# Fitting a minibinder to phosphatidylethanolamine-binding protein

On the surface of phosphatidylethanolamine-binding protein, a loop leads into a helix with exposed hydrophobic side chains. A 66-residue minibinder covers this patch with its second and third helices and the loop between them. All structures and binding effects described here are inferred by computation, not observed in experiments.

Target sequence: MNLNFNRKIFSRKTVGLLATLALAAGFAQAAEFKVESVSQQDGRLLNAQFANGMGCQGGNQSPQVKWSGAPAGTRSFVVTMYDPDAPTGSGWWHWVTANIPASVSELPAGGKLPAGALAINNDAGQPGYGGACPPLGQNHRYVITVHALKVEKLDLPPNATPALVGFMSWAHGLGKASLTLMGSR

Starting binder: MTPKEFFKELVETIKAFDINDGEEKEKMKKFAPEFLKAFGFKDDEEFFKFVQKNKKHLIEFFEKFI

Folding the sequences together gives this model.
């Protein structure tokens, strides 16, 4: 029986190369596209984000939205807030903002839109943010979504709806990230 | 007309659409009221320009319902 096992197959250089490749593969998967907000406590919208009207006594302030890990090749963002639980048969679009520059990764609470961004009419028929106002005793989902787009601008008609912006975001999308916050009163 | 038949006709009409062809514009016009309402187009001409610019994405989207 020849005891000559060829130990050259498992050299320290081979192990070091495999470890380096594993680390590189891990780094290629490290960045996740994600959305965060300080305009919440324990996963719930703050009163500041509730409507001021319709029986609600909130601040009607848009939430702070911060995102990171957007896909490579992102040229613009769309940011929305959507209530799928609104008793309309088709939910309620509280906030639709398009053409946010690729250099922007945060919208401050109640802040002005970045240069070049568009405020789209929400489901109340007003441009910009309309605060949460779920019916008394109901607990609704408020889904904040950031869409990363491969185009610098969406070509939108003056009266574009949330539905059209949603279609165009799908058509030109590289990925999206969402944060669901609860709201009740 | 069944919803499947509706979307099949819409996709076929989009595939043949040419904004410079009056016959094709007339065929597309039957779908305009729903798009004007859903997407906020001002008139049929705004809708026709949208269809011309977005044919590939519209076909890809609506073929899913056939």
């Amino acid at each position: 029986m020849n005891l000559n096992f060829n130990r050259k197959i498992f050299s320290r250089k081979t192990v070091g190369l495999l470890a380096t490749l594993a680390l590189a593969a891990g780094f290629a998967q490290a960045a996740e596209f994600k959305v965060e907000s300080v305009s919440q406590q324990d996963g719930r919208l703050l009163n500041a984000q509730f409507a001021n009207g319709m029986g609600c006594q909130g601040g009607n302030q848009s939430p702070q939205v911060k995102w990171s890990g957007a896909p490579a090749g992102t040229r613009s963002f769309v940011v929305t807030m959507y209530d799928p639980d609104a008793p309309t048969g088709s939910g309620w679009w509280h906030w639709v903002t398009a053409n946010i520059p690729a250099s922007v990764s945060e919208l401050p609470a109640g802040g002005k839109l970045p240069a070049g961004a568009l405020a789209i009419n929400n489901d109340a028929g007003q441009p910009g943010y309309g605060g949460a106002c779920p019916p008394l005793g109901q607990n609704h989902r408020y889904v904040i979504t950031v869409h990363a787009l491969k185009v610098e601008k969406l070509d939108l008609p003056p009266n574009a709806t949330p539905a059209l912006v949603g279609f165009m975001s799908w058509a030109h999308g590289l990925g999206k990230a969402s944060l669901t916050l609860m709201g009740s009163r | 007309m069944t919803p499947k038949e509706f979307f099949k006709e819409l996709v076929e009409t989009i595939k043949a659409f040419d904004i410079n062809d009056g016959e094709e514009k007339e065929k597309m016009k039957k779908f305009a009221p729903e798009f004007l309402k859903a997407f906020g187009f001002k008139d049929d001409e705004e809708f026709f320009k949208f269809v011309q610019k977005n044919k590939k994405h519209l076909i890809e989207f609506f073929e899913k319902f056939i």

Each variant is made from the best design so far and compared with it. Mutations are always in the binder.

## The end of helix 2

Q: Binder Phe39 lies against target Ala163, Leu164 and Phe167, and its backbone hydrogen-bonds to that of Thr161. Is F39Y predicted to be a gain-of-affinity mutation?

A: No, predicted affinity falls, and no reliable bound arrangement emerges. Tyrosine adds only a hydroxyl, which may be hard to accommodate among these nonpolar neighbours. Phe39 stays.

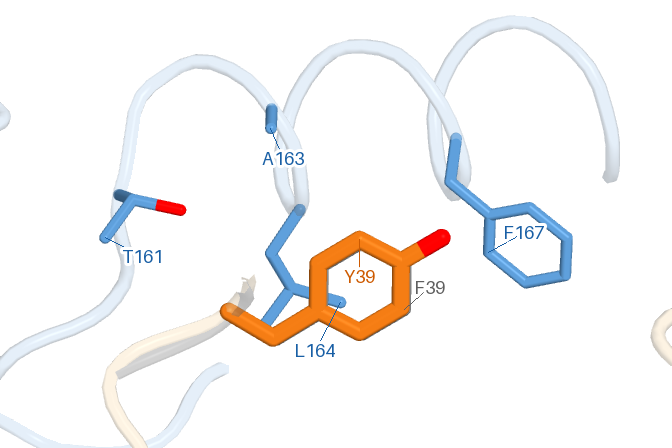
F39Y, with the old side chain gray, the new one orange, and target Thr161, Ala163, Leu164 and Phe167 blue. These views use one predicted model apiece and draw its polar contacts as dashes; only those that persist from model to model count as bonds in the text.

Q: Binder Ala38 also hydrogen-bonds through its backbone to target Thr161, beside the hydrophobic contacts of Phe39. Would you expect A38G with F39S to destabilise the complex?

A: Yes, the complex is predicted to be greatly destabilised, and the pair is dropped. Serine probably forfeits the ring's packing, while flexible glycine may fray the helix. Either could be responsible.

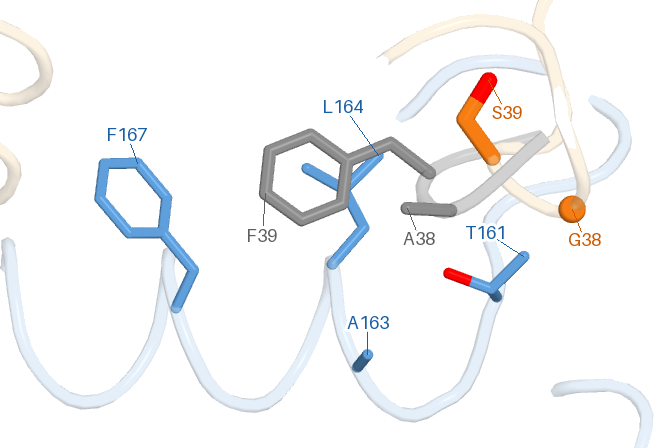
A38G and F39S beside target Thr161, Ala163, Leu164 and Phe167.

## Facing the target's helix

Q: Binder Lys37 grazes target Thr161, Leu58 meets target Phe167, and Phe61 meets both Phe167 and Trp170. After K37R, L58E and F61M, is the binder expected to bind more or less avidly?

A: Far less avidly, by prediction, and its placement becomes uncertain. A charge beside target Phe167 and the loss of an aromatic ring are both plausible costs. None of the three is kept.

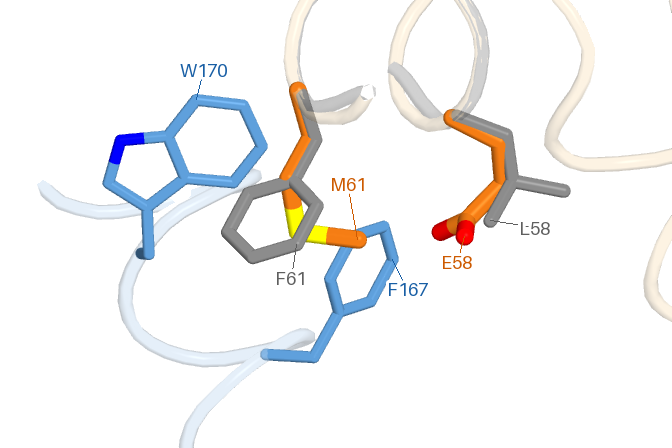
L58E and F61M, overlaid on the earlier pose, with target Phe167 and Trp170.

Q: Binder Glu46 rests on target Pro157, and Glu60 on target Trp170. Binder His57 touches target Phe167 and Ala171, hydrogen-bonding to the latter's backbone. Can you tell whether E46L, H57W and E60L together improve or worsen modelled binding?

A: They worsen it sharply in the model and are discarded. Extra hydrophobicity seems insufficient by itself: tryptophan may be too bulky, or the glutamates may better suit the interface's watery edge.

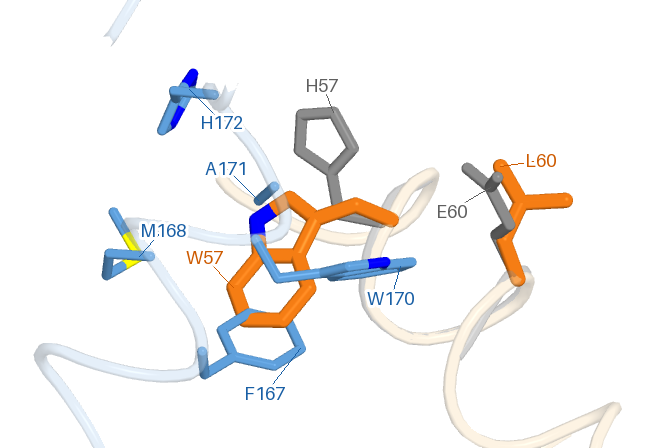
H57W and E60L, overlaid on the earlier pose, near target Phe167, Trp170, Ala171 and His172.

Q: The ring of binder Phe39 spans target Ala163, Leu164 and Phe167. Would you expect F39L to loosen the binder's hold?

A: Yes, the predicted hold loosens greatly, so Phe39 remains. Leucine is hydrophobic but smaller and branched. Since tyrosine costs less, the site probably favors a flat ring, ideally without a polar group.

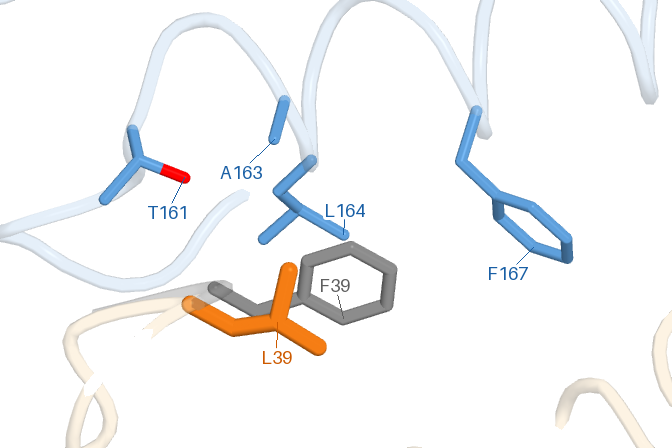
F39L, overlaid on the earlier pose, with target Thr161, Ala163, Leu164 and Phe167.

Q: Binder Phe50, in helix 3, nestles against target Leu164, Phe167 and Met168. Does the F50Y variant show enhanced computed affinity over the best design so far?

A: No, computed affinity is much diminished, and the variant is set aside. A hydroxyl buried here would probably shed its water without gaining a hydrogen-bond partner.

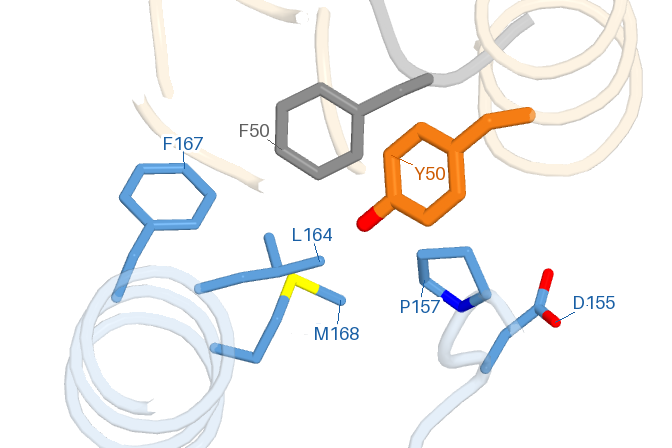
F50Y among target Asp155, Pro157, Leu164, Phe167 and Met168.

Q: Binder His57 combines packing against target Phe167 and Ala171 with a hydrogen bond to the Ala171 backbone. Is H57F a predicted gain-of-affinity mutation?

A: No, predicted affinity drops steeply, and the mutation is not kept. Phenylalanine offers a ring with no polar group, so this position may need some polarity as well as packing.

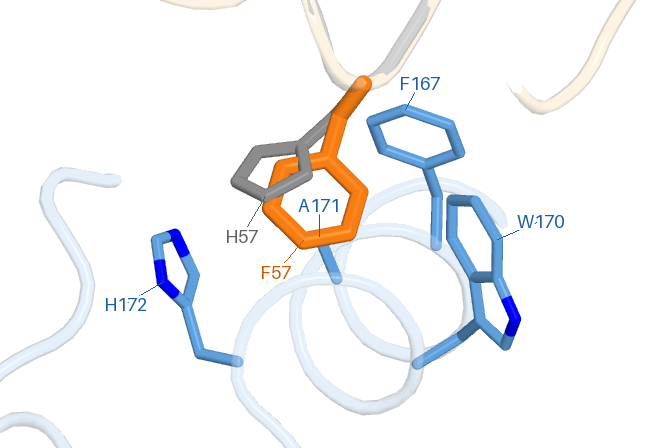
H57F, overlaid on the earlier pose, with target Phe167, Trp170, Ala171 and His172.

Q: Binder Ala38 hydrogen-bonds to target Thr161, loop residue Gly40 skims target Asn159, Ala160 and Thr161, and His57 sits on target Phe167 and Ala171. Would you expect A38Y, G40N and H57Y to destabilise the complex?

A: Yes, the modelled complex is strongly destabilised, and the starting design stands. No dependable structure shows which mutation is responsible. One possibility is that the turn after helix 2 needs the backbone freedom of glycine.

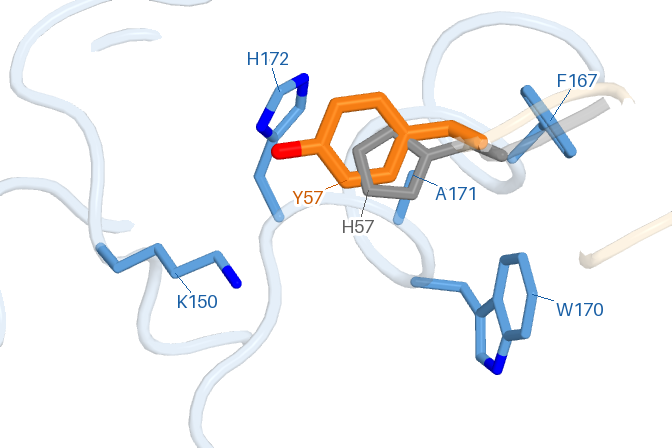
H57Y with target Lys150, Phe167, Trp170, Ala171 and His172.

## Along the target's loop

Q: Binder Lys53, in helix 3, forms a salt bridge with target Asp155. After K53R, does the modelled binder bind more or less avidly?

A: Less avidly, the prediction suggests, so lysine stays. Arginine preserves the positive charge, but its longer reach and broad, flat tip may fit this spot less well.

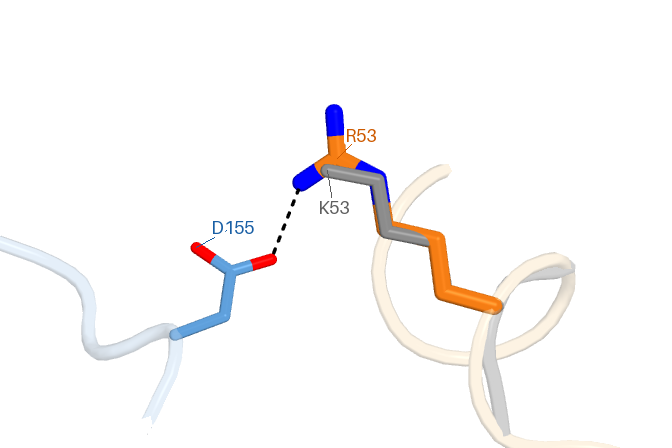
K53R beside target Asp155.

Q: Binder Phe41 reaches from its loop to target Pro157 and Leu164, while Lys53 pairs with target Asp155. Does F41V with K53R improve or worsen predicted binding?

A: It worsens predicted binding severely, and both mutations are dropped. The loss exceeds that from K53R alone, suggesting that valine is too short to replace the ring's contacts.

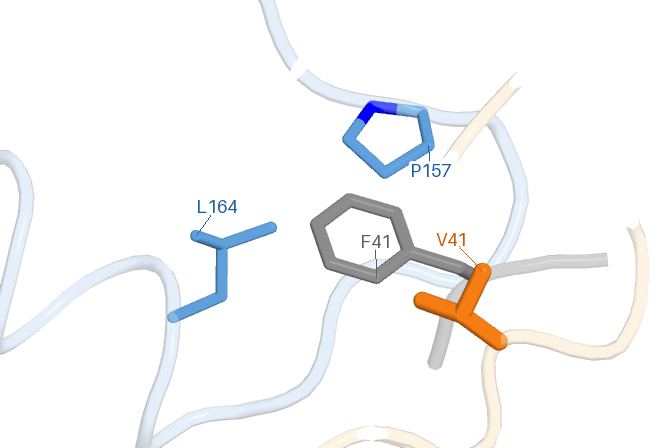
F41V, overlaid on the earlier pose, with target Pro157 and Leu164.

## The flanks of the interface and the helices behind it

Q: Binder Glu34, in helix 2, has no lasting target contact. Binder Ala38 hydrogen-bonds to target Thr161, and His57 contacts target Phe167 and Ala171. Would you expect E34F, A38K and H57Y to loosen the hold?

A: No, the predicted hold tightens, and this becomes the best design so far. Lys38 keeps the backbone hydrogen bond and adds packing against target Ala163. Tyr57 loses histidine's hydrogen bond but touches target His172 as well as Phe167 and Ala171. Phe34 makes no lasting contact.

Broader packing may explain the gain, though no single mutation can take the credit. H57Y also appears in the much poorer variant with A38Y and G40N, so the accompanying mutations matter.

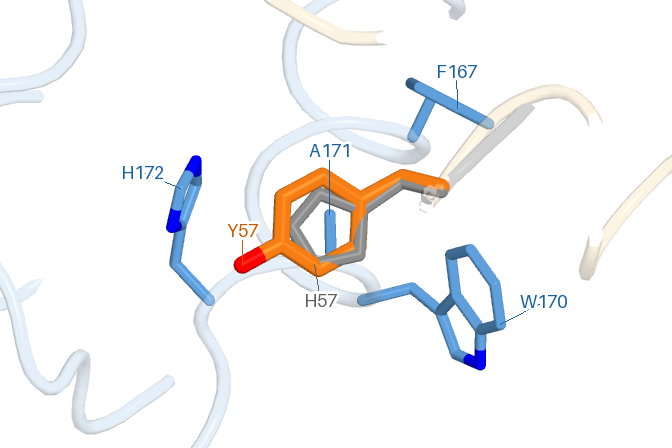
H57Y against target Phe167, Trp170, Ala171 and His172.

Q: In helix 3, binder Leu58 leans on target Phe167, while Glu63 has no regular partner on the target. Does the variant with L58M and E63S show enhanced predicted affinity?

A: Yes, predicted affinity is enhanced, and both mutations carry forward. Met58 still meets Phe167, and Ser63 gains no partner, so the contacts do not explain the gain. Flexible, nonpolar methionine might settle against the ring more comfortably.

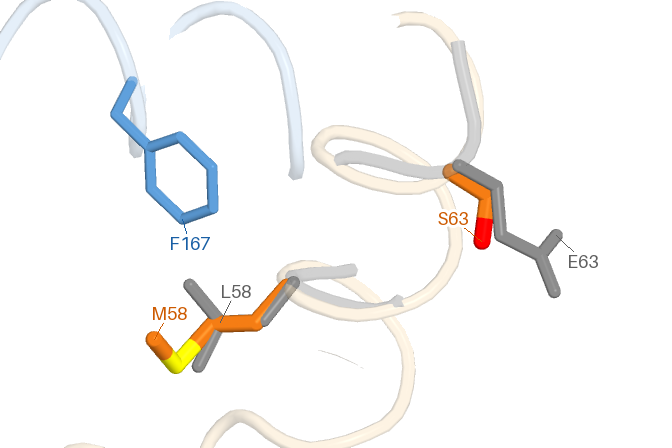
L58M and E63S, shown with target Phe167.

Q: Binder Phe7 lies in helix 1 and makes no consistent contact with the target. Is F7Y computed to be a gain-of-affinity mutation?

A: Yes, computed affinity improves, and F7Y joins the best design so far. Tyr7 makes no consistent contact either, but binder Asn54 now rests against target Met168. The effect may be indirect, perhaps through a small shift in how the helices sit together.

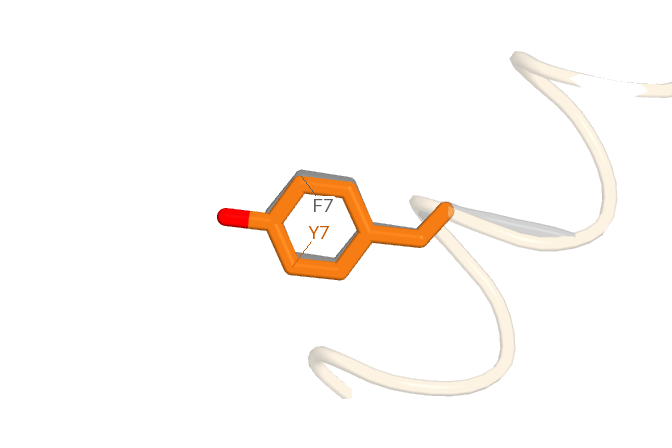
F7Y, with the old binder overlaid on the new pose and no target residue close enough to draw.

Q: Binder Lys64, near the end of helix 3, only brushes target Trp170. Would you expect K64I to destabilise the complex?

A: Yes, the complex is predicted to be less stable, so Lys64 stays. Ile64 finds no steady contact, and binder Asn54 loses touch with target Met168. Isoleucine branches close to the backbone and may disturb the end of the helix.

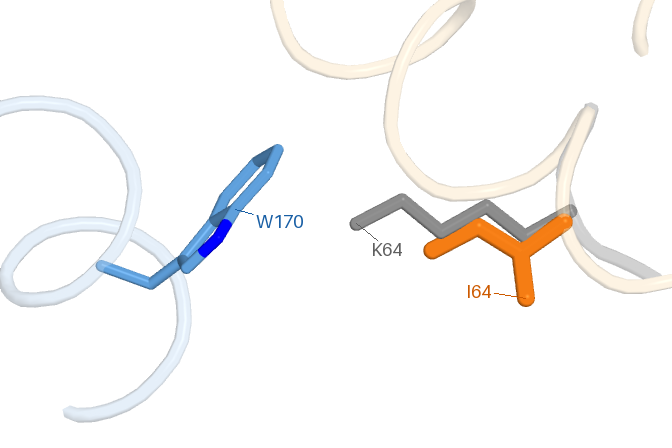
K64I near target Trp170.

Q: Binder Phe39 covers target Ala163, Leu164 and Phe167, while Tyr57 covers target Phe167, Ala171 and His172. After F39Q and Y57L, is binding expected to be more or less avid?

A: Far less avid, by prediction, and neither mutation is kept. The binder can no longer be placed reliably. Removing two rings around Phe167 probably undermines the packing, consistent with the other replacements of Phe39, although the two effects cannot be separated.

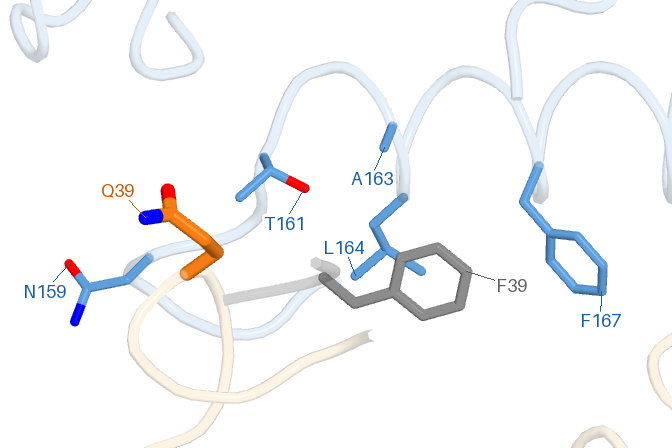
F39Q, overlaid on the earlier pose, with target Asn159, Thr161, Ala163, Leu164 and Phe167.

## The whole interface

The best design overall carries F7Y, E34F, A38K, H57Y, L58M and E63S. It is predicted to bind far better than the starting design, with a confidently modelled interface.

Final binder: MTPKEFYKELVETIKAFDINDGEEKEKMKKFAPFFLKKFGFKDDEEFFKFVQKNKKYMIEFFSKFI

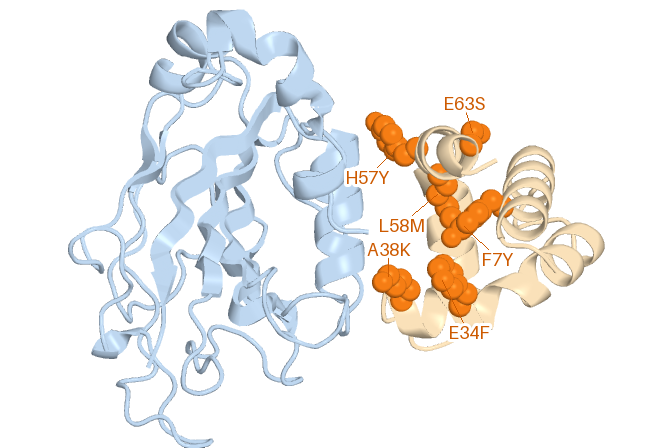
The final complex, with the target pale blue, the binder pale orange and side chains that differ from the start as orange spheres.

The predictions favor a binder that surrounds target Leu164 and Phe167 with closely fitting nonpolar side chains. Binder Phe39, Phe41 and Phe50 carry this core, supported by Met58 and Phe61. At position 57 they favor a ring with a polar group, with tyrosine in the best combination.

Around the core, the favored design keeps backbone hydrogen bonds from binder positions 38 and 39 to target Thr161, and the salt bridge from Lys53 to target Asp155. Binder Glu46, Asn54 and Glu60 rest on target Pro157, Met168 and Trp170, respectively. Tyr7 and Lys64 are also preferred, despite little or no direct contact.

The predictions argue against adding hydroxyls at binder positions 39 and 50, shrinking the core rings, or using arginine at 53, phenylalanine at 57 or isoleucine at 64. A charge at 58 and replacement of Gly40 also look risky, though each appears only alongside other mutations.